# Nanobody variants against the bacterial RNA-binding protein S4

The target, RNA-binding protein S4 from bacteria: MEIIEFELKDEYIELNKLLKFTGVCDTGGDAKMSIDQGLVKYNNQVETQRRKKVRKGDTIQFQQYQIEIR

The starting nanobody, numbered sequentially along the chain: QVQLQESGGGLVQPGGSLRLSCAASGFTFSDAFMSWVRQAPGEGREWVSSITAEEGYDFYAKSVKGRFTIARDNVKNTLYLLMDSLKSDDTAVYYCAKALGNRHGDFDSWGQGTQVTVSS

The predicted pose of the binder on its target:
């Protein structure tokens, strides 16, 4: 499990954009598809909302990555 | 034709600070997903930090959380790593890396590296 400490600059970032910007997905389309298919966990629960608002303190899991929002 | 040249390494005492620089040429720097990667003696390469191109989001390995800061200057085509609170475990050769596209962990170009040594 590789841990990524992401520095959040705004109040939130949308889940699909987070996966694209961190590069754990190749494209925005791959991010959307991965979320739709239930491959992404938001705070330890499967999340299927592409535009889920992710905030400081949240944890995202996808493939070998765990993204911790700071 | 991609060229990355790191500098700014050196010998520093624990608790000290350093600023690494990476001069970039041969590609559109402002469009690139840029990273720092380090390699300690006898170990594999360890990802340290990355910064996105247009949004300027930065993210870090857990081992350097709160101590290191990545920055970019798109006018000077230069990537920086500001290192504070250095520990002996930070001793390594630090490499500037250009991503293949925007994919985390997929790098297509590397610099020669700059040595950082933290010892009392």
């Amino acid at each position: 499990m590789e841990i990524i400490e992401f520095e959040l600059k705004d109040e939130y970032i949308e889940l699909n954009k987070l996966l694209k910007f961190t590069g754990v997905c190749d494209t925005g389309g791959d991010a959307k598809m991965s979320i739709d298919q239930g491959l992404v966990k938001y705070n330890n629960q499967v999340e299927t909302q592409r535009r889920k608002k992710v905030r400081k303190g949240d944890t995202i899991q996808f493939q070998q990555y765990q993204i911790e929002i700071r | 034709q991609v060229q990355l040249q790191e500098s700014g390494g050196g010998l520093v005492q624990p608790g000290g600070s350093l600023r690494l620089s990476c001069a970039a040429s041969g590609f559109t720097f402002s469009d690139a997903f840029m990273s720092w990667v380090r390699q300690a003696p006898g170990e594999g390469r360890e990802w340290v930090s990355s910064i996105t191109a247009e949004e300027g989001y930065d993210f870090y390995a857990k081992s350097v959380k709160g101590r290191f800061t990545i920055a970019r200057d798109n006018v000077k085509n230069t990537l920086y790593l500001l290192m504070d609170s250095l520990k002996s475990d930070d001793t390594a050769v630090y490499y500037c890396a250009k991503a293949l596209g925007n994919r985390h962990g997929d790098f297509d170009s590397w610099g020669q590296g700059t040595q950082v040594t933290v010892s009392s």

All structures and binding outcomes here were computed, and none was measured.

Design 1. Checked in silico, Arg103 to Asn in the binder's CDR3 looked like a large downgrade from the starting nanobody, the first baseline. Arginine had formed a salt bridge with target Asp26 and a hydrogen bond to the backbone of target Val24. The variant could not be placed reliably, perhaps because short, neutral asparagine lacks both the reach and the charge.

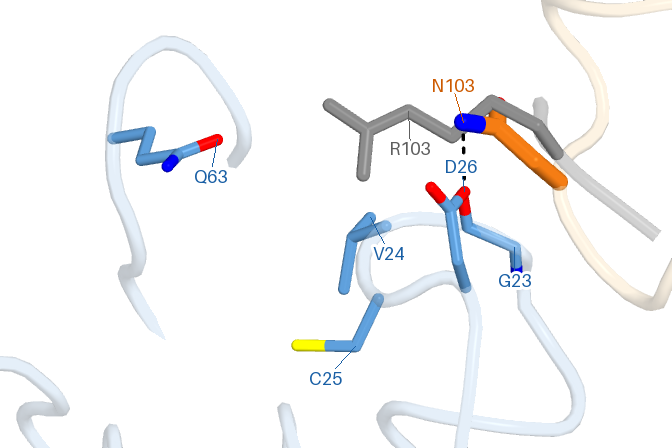
Arg103 to Asn, with the old side chain gray, the new one orange, and target residues including Val24 and Asp26 blue. Throughout, dashed lines are the polar contacts of just the one model drawn; the text goes by what most predictions agree on, which may be fewer bonds.

Design 2. Modeling suggested that Tyr57 to Asn in CDR2 greatly loosened binding. The tyrosine had rested against target Phe6, Lys9, Ile13 and Phe21. No convincing complex emerged, and a small polar residue probably could not cover this largely hydrophobic patch.

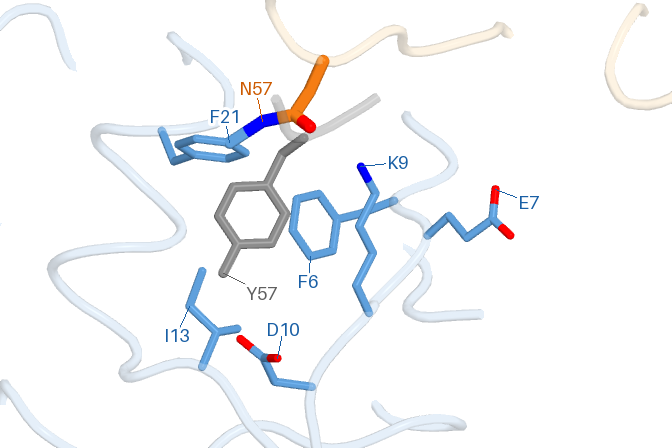
Tyr57 to Asn, beside target Phe6, Lys9, Ile13 and Phe21.

Design 3. Thr52 to Leu in CDR2 was predicted to make the binder far less sticky. Threonine had sat against target Phe21. Leucine may have been too bulky there, though the variant's binding position was too uncertain to tell.

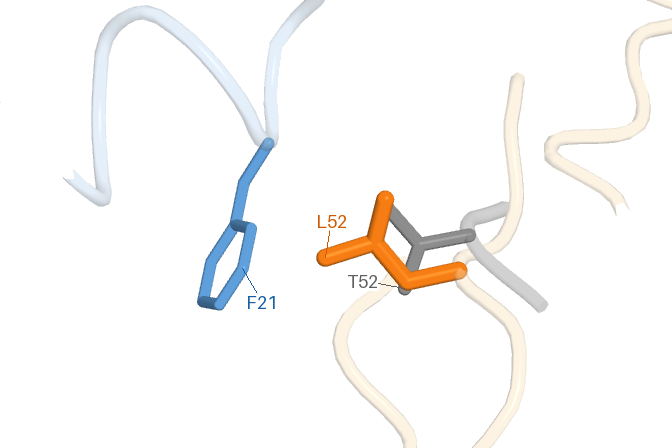
Thr52 to Leu, next to target Phe21.

Design 4. On the computer, Asn102 to Thr in CDR3 came out as a major step down. Asparagine had only grazed target Gly23, and the variant had no dependable placement, so the contacts did not explain the loss.

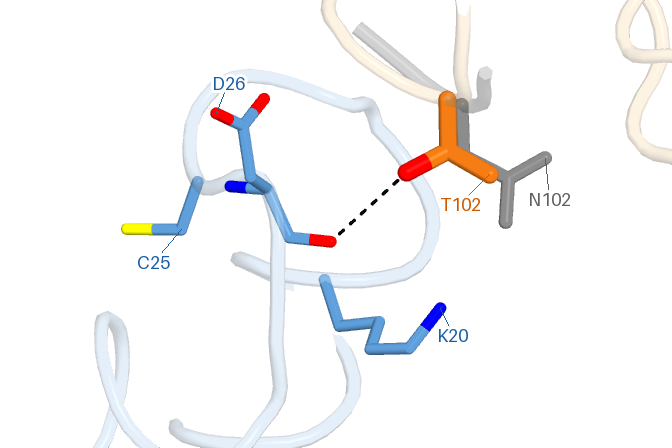
Asn102 to Thr, with target Lys20, Cys25 and Asp26.

Design 5. The model indicated that Asn102 to Pro weakened binding sharply, again without a trustworthy complex. Proline restricts the backbone and cannot donate hydrogen bonds, but threonine's similar result suggested that asparagine itself mattered.

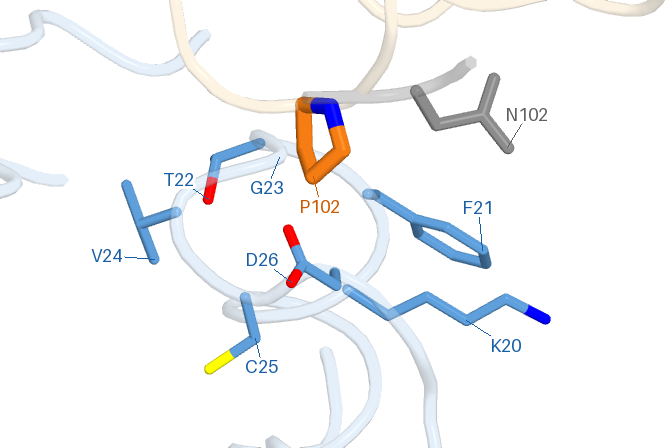
Asn102 to Pro, laid onto the earlier design's pose, with target residues Lys20 through Asp26.

Design 6. In the prediction, Asp58 to Ser in CDR2 made the binder stickier. Serine kept the backbone-to-backbone hydrogen bond with target Glu7, although the packing against that residue disappeared, as did binder Gly56's hydrogen bond to target Lys9. Removing a negative charge beside a glutamate plausibly outweighed both losses. This design became the baseline.

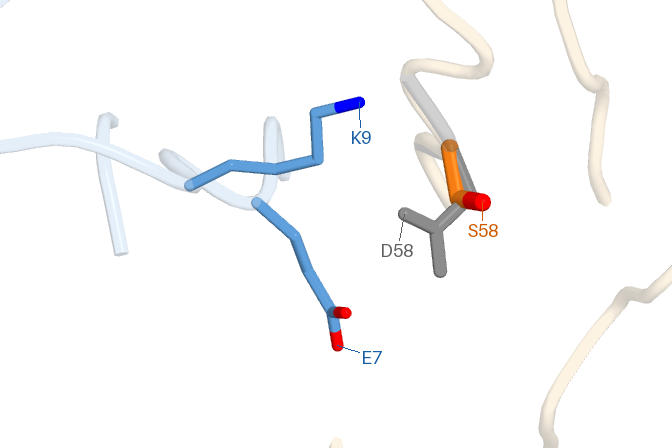
Asp58 to Ser, near target Glu7 and Lys9.

Design 7. Tested in silico, Gly105 to Lys in CDR3 looked like a downgrade. Glycine had made no lasting contact, whereas lysine formed a salt bridge with target Glu2. Binder Tyr57 and His104 gained hydrogen bonds to target Asp10 and Thr22, respectively. However, His104 lost its bond to target Glu2, and binder Arg103 its bond to target Val24, so lysine may have disrupted a better arrangement.

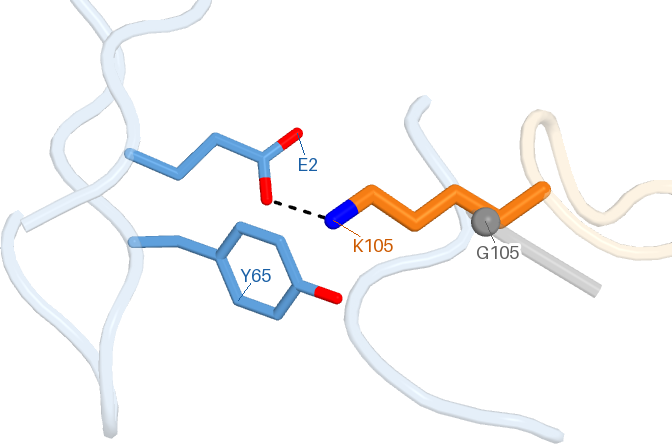
Gly105 to Lys, with target Glu2 and Tyr65.

Design 8. Modeling suggested that Ala99 to His in CDR3 left binding much looser than the baseline's. Alanine had no consistent contact with the target, and the variant could not be positioned with confidence. The larger ring might have disturbed the loop's own shape.

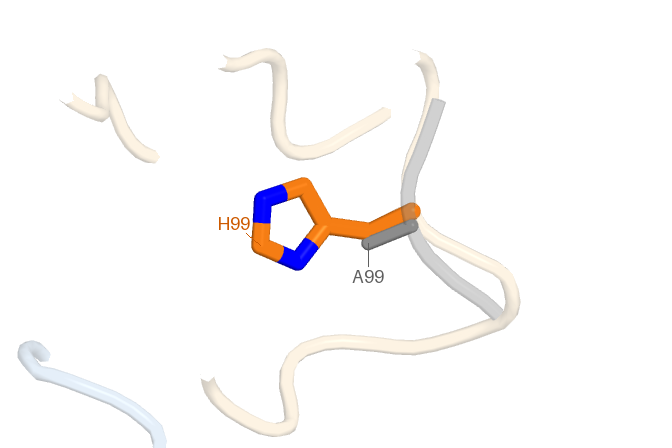
Ala99 to His, with no target residue close enough to draw.

Design 9. Phe107 to Tyr in CDR3 raised the binder's predicted stickiness. Neither ring touched the target steadily, so the contacts offered no reason why an added hydroxyl helped. Tyr107 joined Ser58 in the baseline.

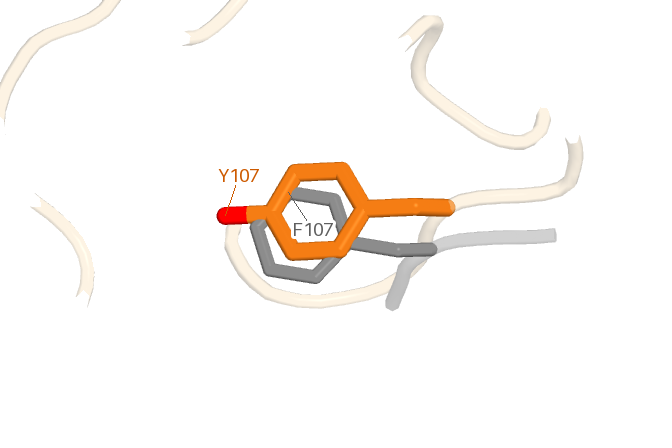
Phe107 to Tyr, with no target residue within drawing range.

Design 10. Computed on this new baseline, Gly105 to Lys looked like a large downgrade. Lysine again paired with target Glu2 where glycine had held nothing, and binder Tyr57 again bonded to target Asp10. These gains did not explain the drop, though the loop may need glycine's flexibility.

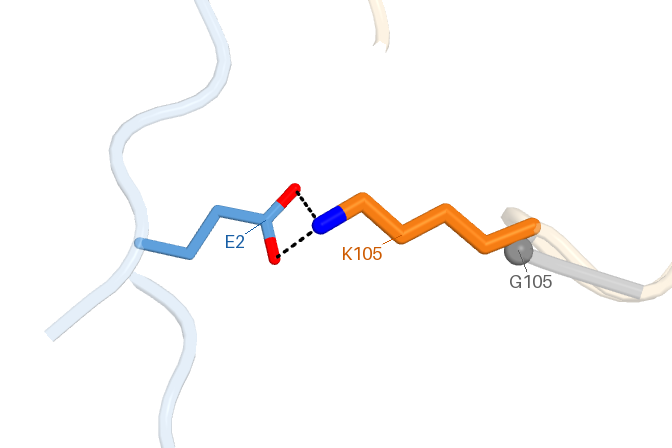
Gly105 to Lys, beside target Glu2.

Design 11. The modeled complex suggested that Phe33 to Asn in CDR1 tightened binding. Phenylalanine had only brushed target Phe21 and Thr22, and asparagine made no stable contact. Elsewhere, binder Glu54 settled against target Phe21, and binder Asn102 gained hydrogen bonds to the backbones of target Lys20 and Cys25. Removing the ring may have let neighboring loops seat better. Asn33 was carried forward.

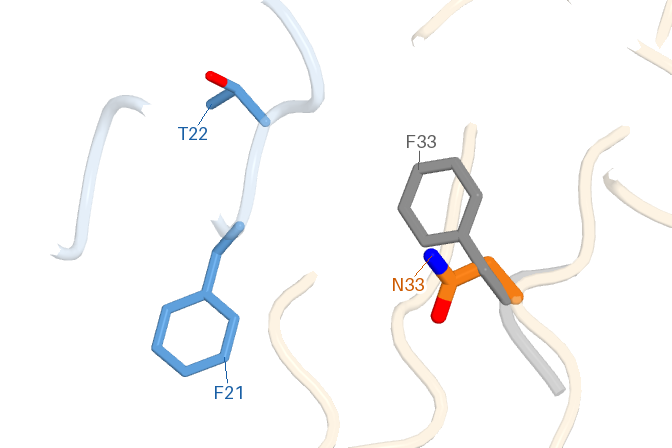
Phe33 to Asn, with target Phe21 and Thr22.

Design 12. In the model, His104 to Phe in CDR3 rendered the binder far less sticky. Histidine had hydrogen-bonded to target Glu2 and, backbone to backbone, to target Gly23, while leaning on target Tyr65. Phenylalanine lay against target Ile4 and Tyr65 but made neither bond, and binder Asn102 lost its bond to target Cys25. A nonpolar ring apparently could not replace a polar one.

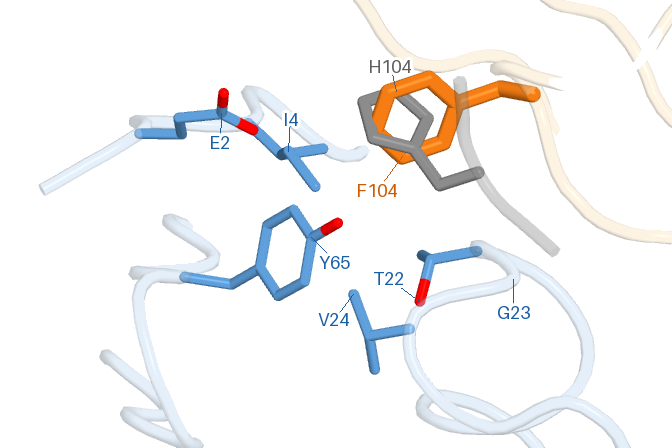
His104 to Phe, among target Glu2, Ile4, Gly23 and Tyr65.

Design 13. Checked in silico, Gly56 to Ser in CDR2 looked like a wash. Both residues merely skimmed target Lys9, so the small added side chain seemingly had little to do. The baseline kept glycine.

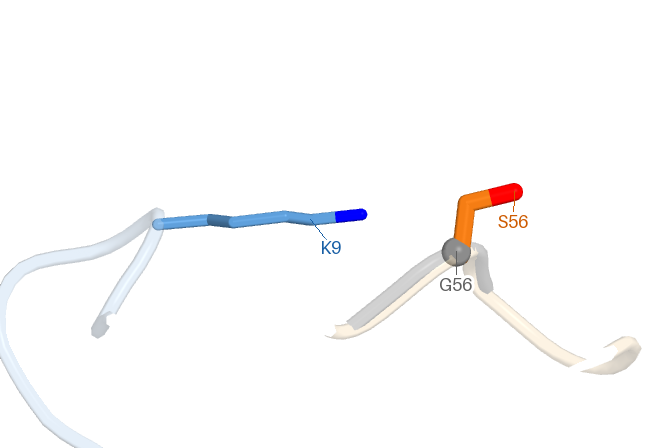
Gly56 to Ser, near target Lys9.

Design 14. The predicted complex pointed to much looser binding with Arg103 to Phe. The ring lay against target Ile4, Thr22 and Gly23, giving up arginine's links to target Val24 and Asp26. Binder Asn102 traded its bonds to target Lys20 and Cys25 for other contacts. The new packing seemed a poor substitute for that polar network.

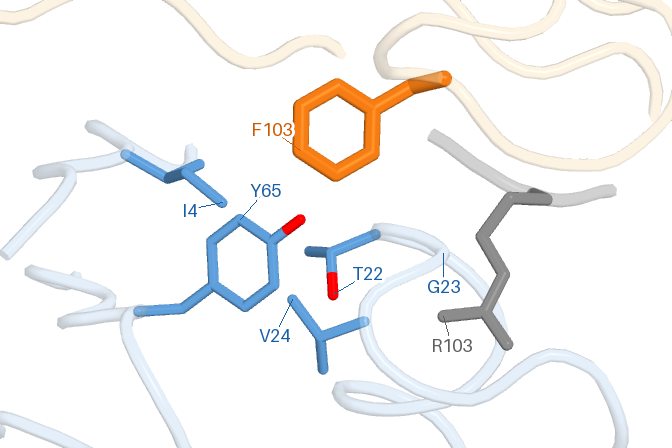
Arg103 to Phe, with the old binder laid onto the new pose, near target Ile4, Thr22 and Gly23.

Design 15. Glu54 to Ile in CDR2 left predicted stickiness about the same and was not kept. Isoleucine preserved the contact with target Phe21 but lost glutamate's salt bridge to target Lys20, while binder Arg103 gained packing against target Asp26. The bridge was perhaps worth little, or its loss was offset.

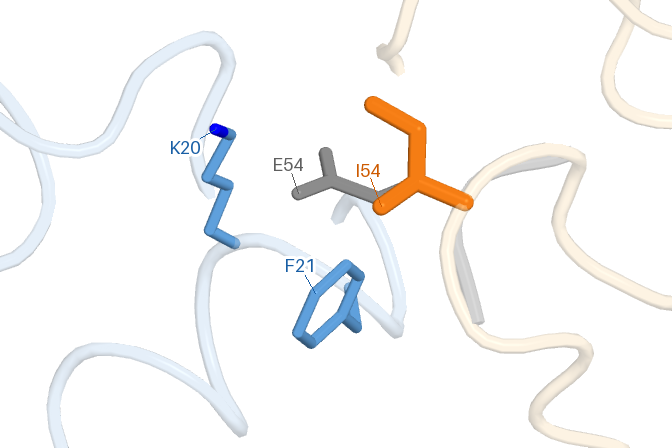
Glu54 to Ile, beside target Lys20 and Phe21.

Design 16. Evaluated computationally, Thr52 to Tyr was a steep downgrade. Tyrosine retained the contact with target Phe21 and added packing and a hydrogen bond at target Gly23, so the contacts alone did not account for it. Together with the leucine result, this suggested that the position suited a small side chain.

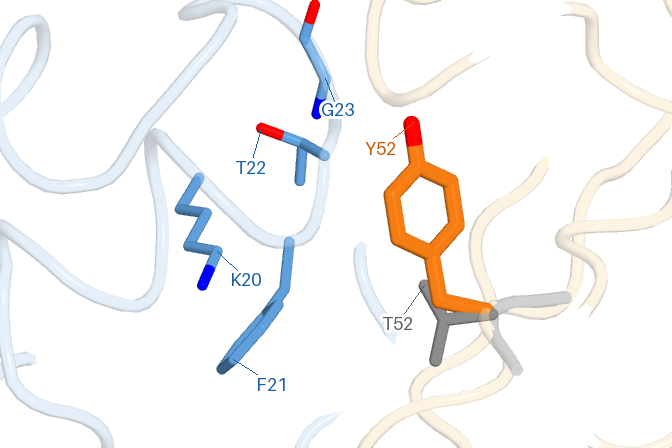
Thr52 to Tyr, with target Lys20, Phe21, Thr22 and Gly23.

Design 17. The modeled complex suggested that Arg103 to Thr greatly loosened binding. A hydrogen bond to the backbone of target Thr22 replaced the links to target Val24 and Asp26, and binder Asn102 lost its bonds to the backbones of target Lys20, Cys25 and Asp26. Like asparagine and phenylalanine, threonine lacked the long, positive side chain that probably anchored this loop.

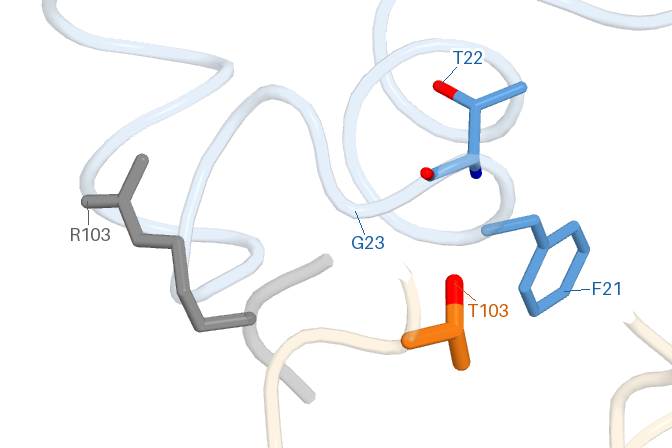
Arg103 to Thr, with the old binder laid onto the new pose, near target Phe21, Thr22 and Gly23.

Design 18. By prediction, Ser58 to Thr made the binder about as sticky as before. Threonine kept the backbone pairing with target Glu7 and added a hydrogen bond to that residue, which perhaps only replaced a bond to water. Serine stayed in the baseline.

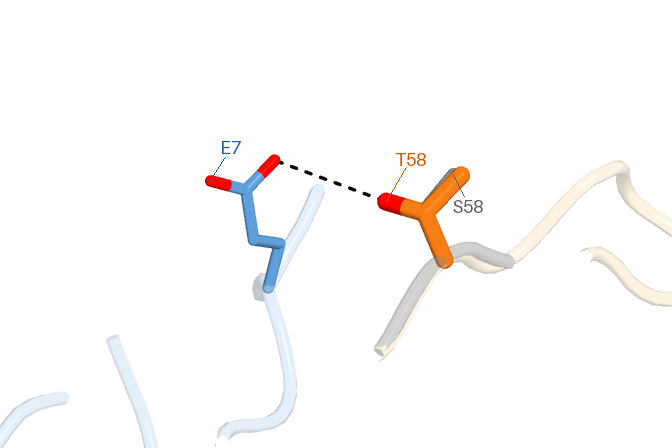
Ser58 to Thr, next to target Glu7.

Design 19. In silico, Ser58 to Leu came out roughly even and was not adopted. Leucine held the same backbone bond and also rested against target Glu7. With serine, threonine and leucine performing alike, the earlier gain here most likely came from removing aspartate's charge.

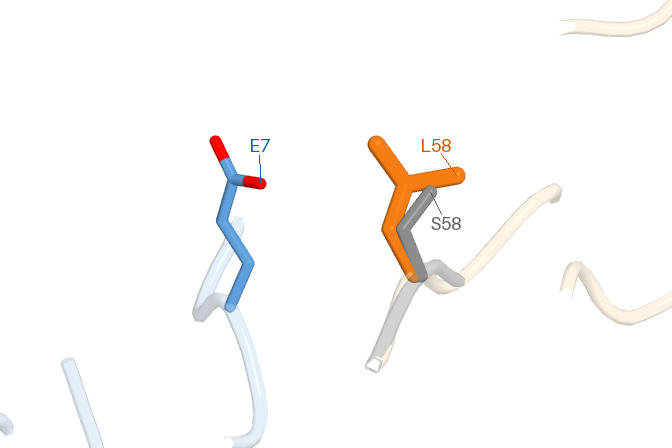
Ser58 to Leu, next to target Glu7.

The best variant overall was design 11, which combined Asp58 to Ser, Phe107 to Tyr and Phe33 to Asn. It was predicted to bind far better than the starting nanobody, with a confidently modeled interface.

Its sequence: QVQLQESGGGLVQPGGSLRLSCAASGFTFSDANMSWVRQAPGEGREWVSSITAEEGYSFYAKSVKGRFTIARDNVKNTLYLLMDSLKSDDTAVYYCAKALGNRHGDYDSWGQGTQVTVSS

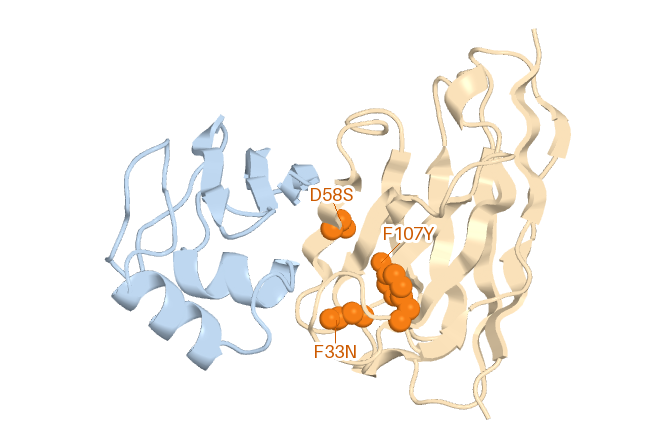
The whole final complex, with the target pale blue, the binder pale orange and the side chains that differ from the start as orange spheres.

The predictions favored a binder that paired its backbone with a target strand, through binder Ser58 to target Glu7 and binder Tyr60 to target Glu5. Around that pairing, the binder's aromatic Trp47, Tyr57 and Phe59 covered a hydrophobic surface including target Ile4, Phe6, Ile13 and Phe21, though only Tyr57 of these rings was tested. In CDR3, the predictions favored specific polar side chains: Asn102 for the target backbone at Lys20, Cys25 and Asp26, Arg103 for target Val24 and Asp26, and His104 for target Glu2 and Gly23.

Elsewhere on the binder, the models preferred an uncharged residue at 58, asparagine over phenylalanine at 33 and tyrosine over phenylalanine at 107, and they tolerated isoleucine at 54 and serine at 56. They argued against aspartate at 58, against larger side chains at Thr52, Ala99 and Gly105, and against trading CDR3's hydrogen bonds and salt bridge for hydrophobic contact.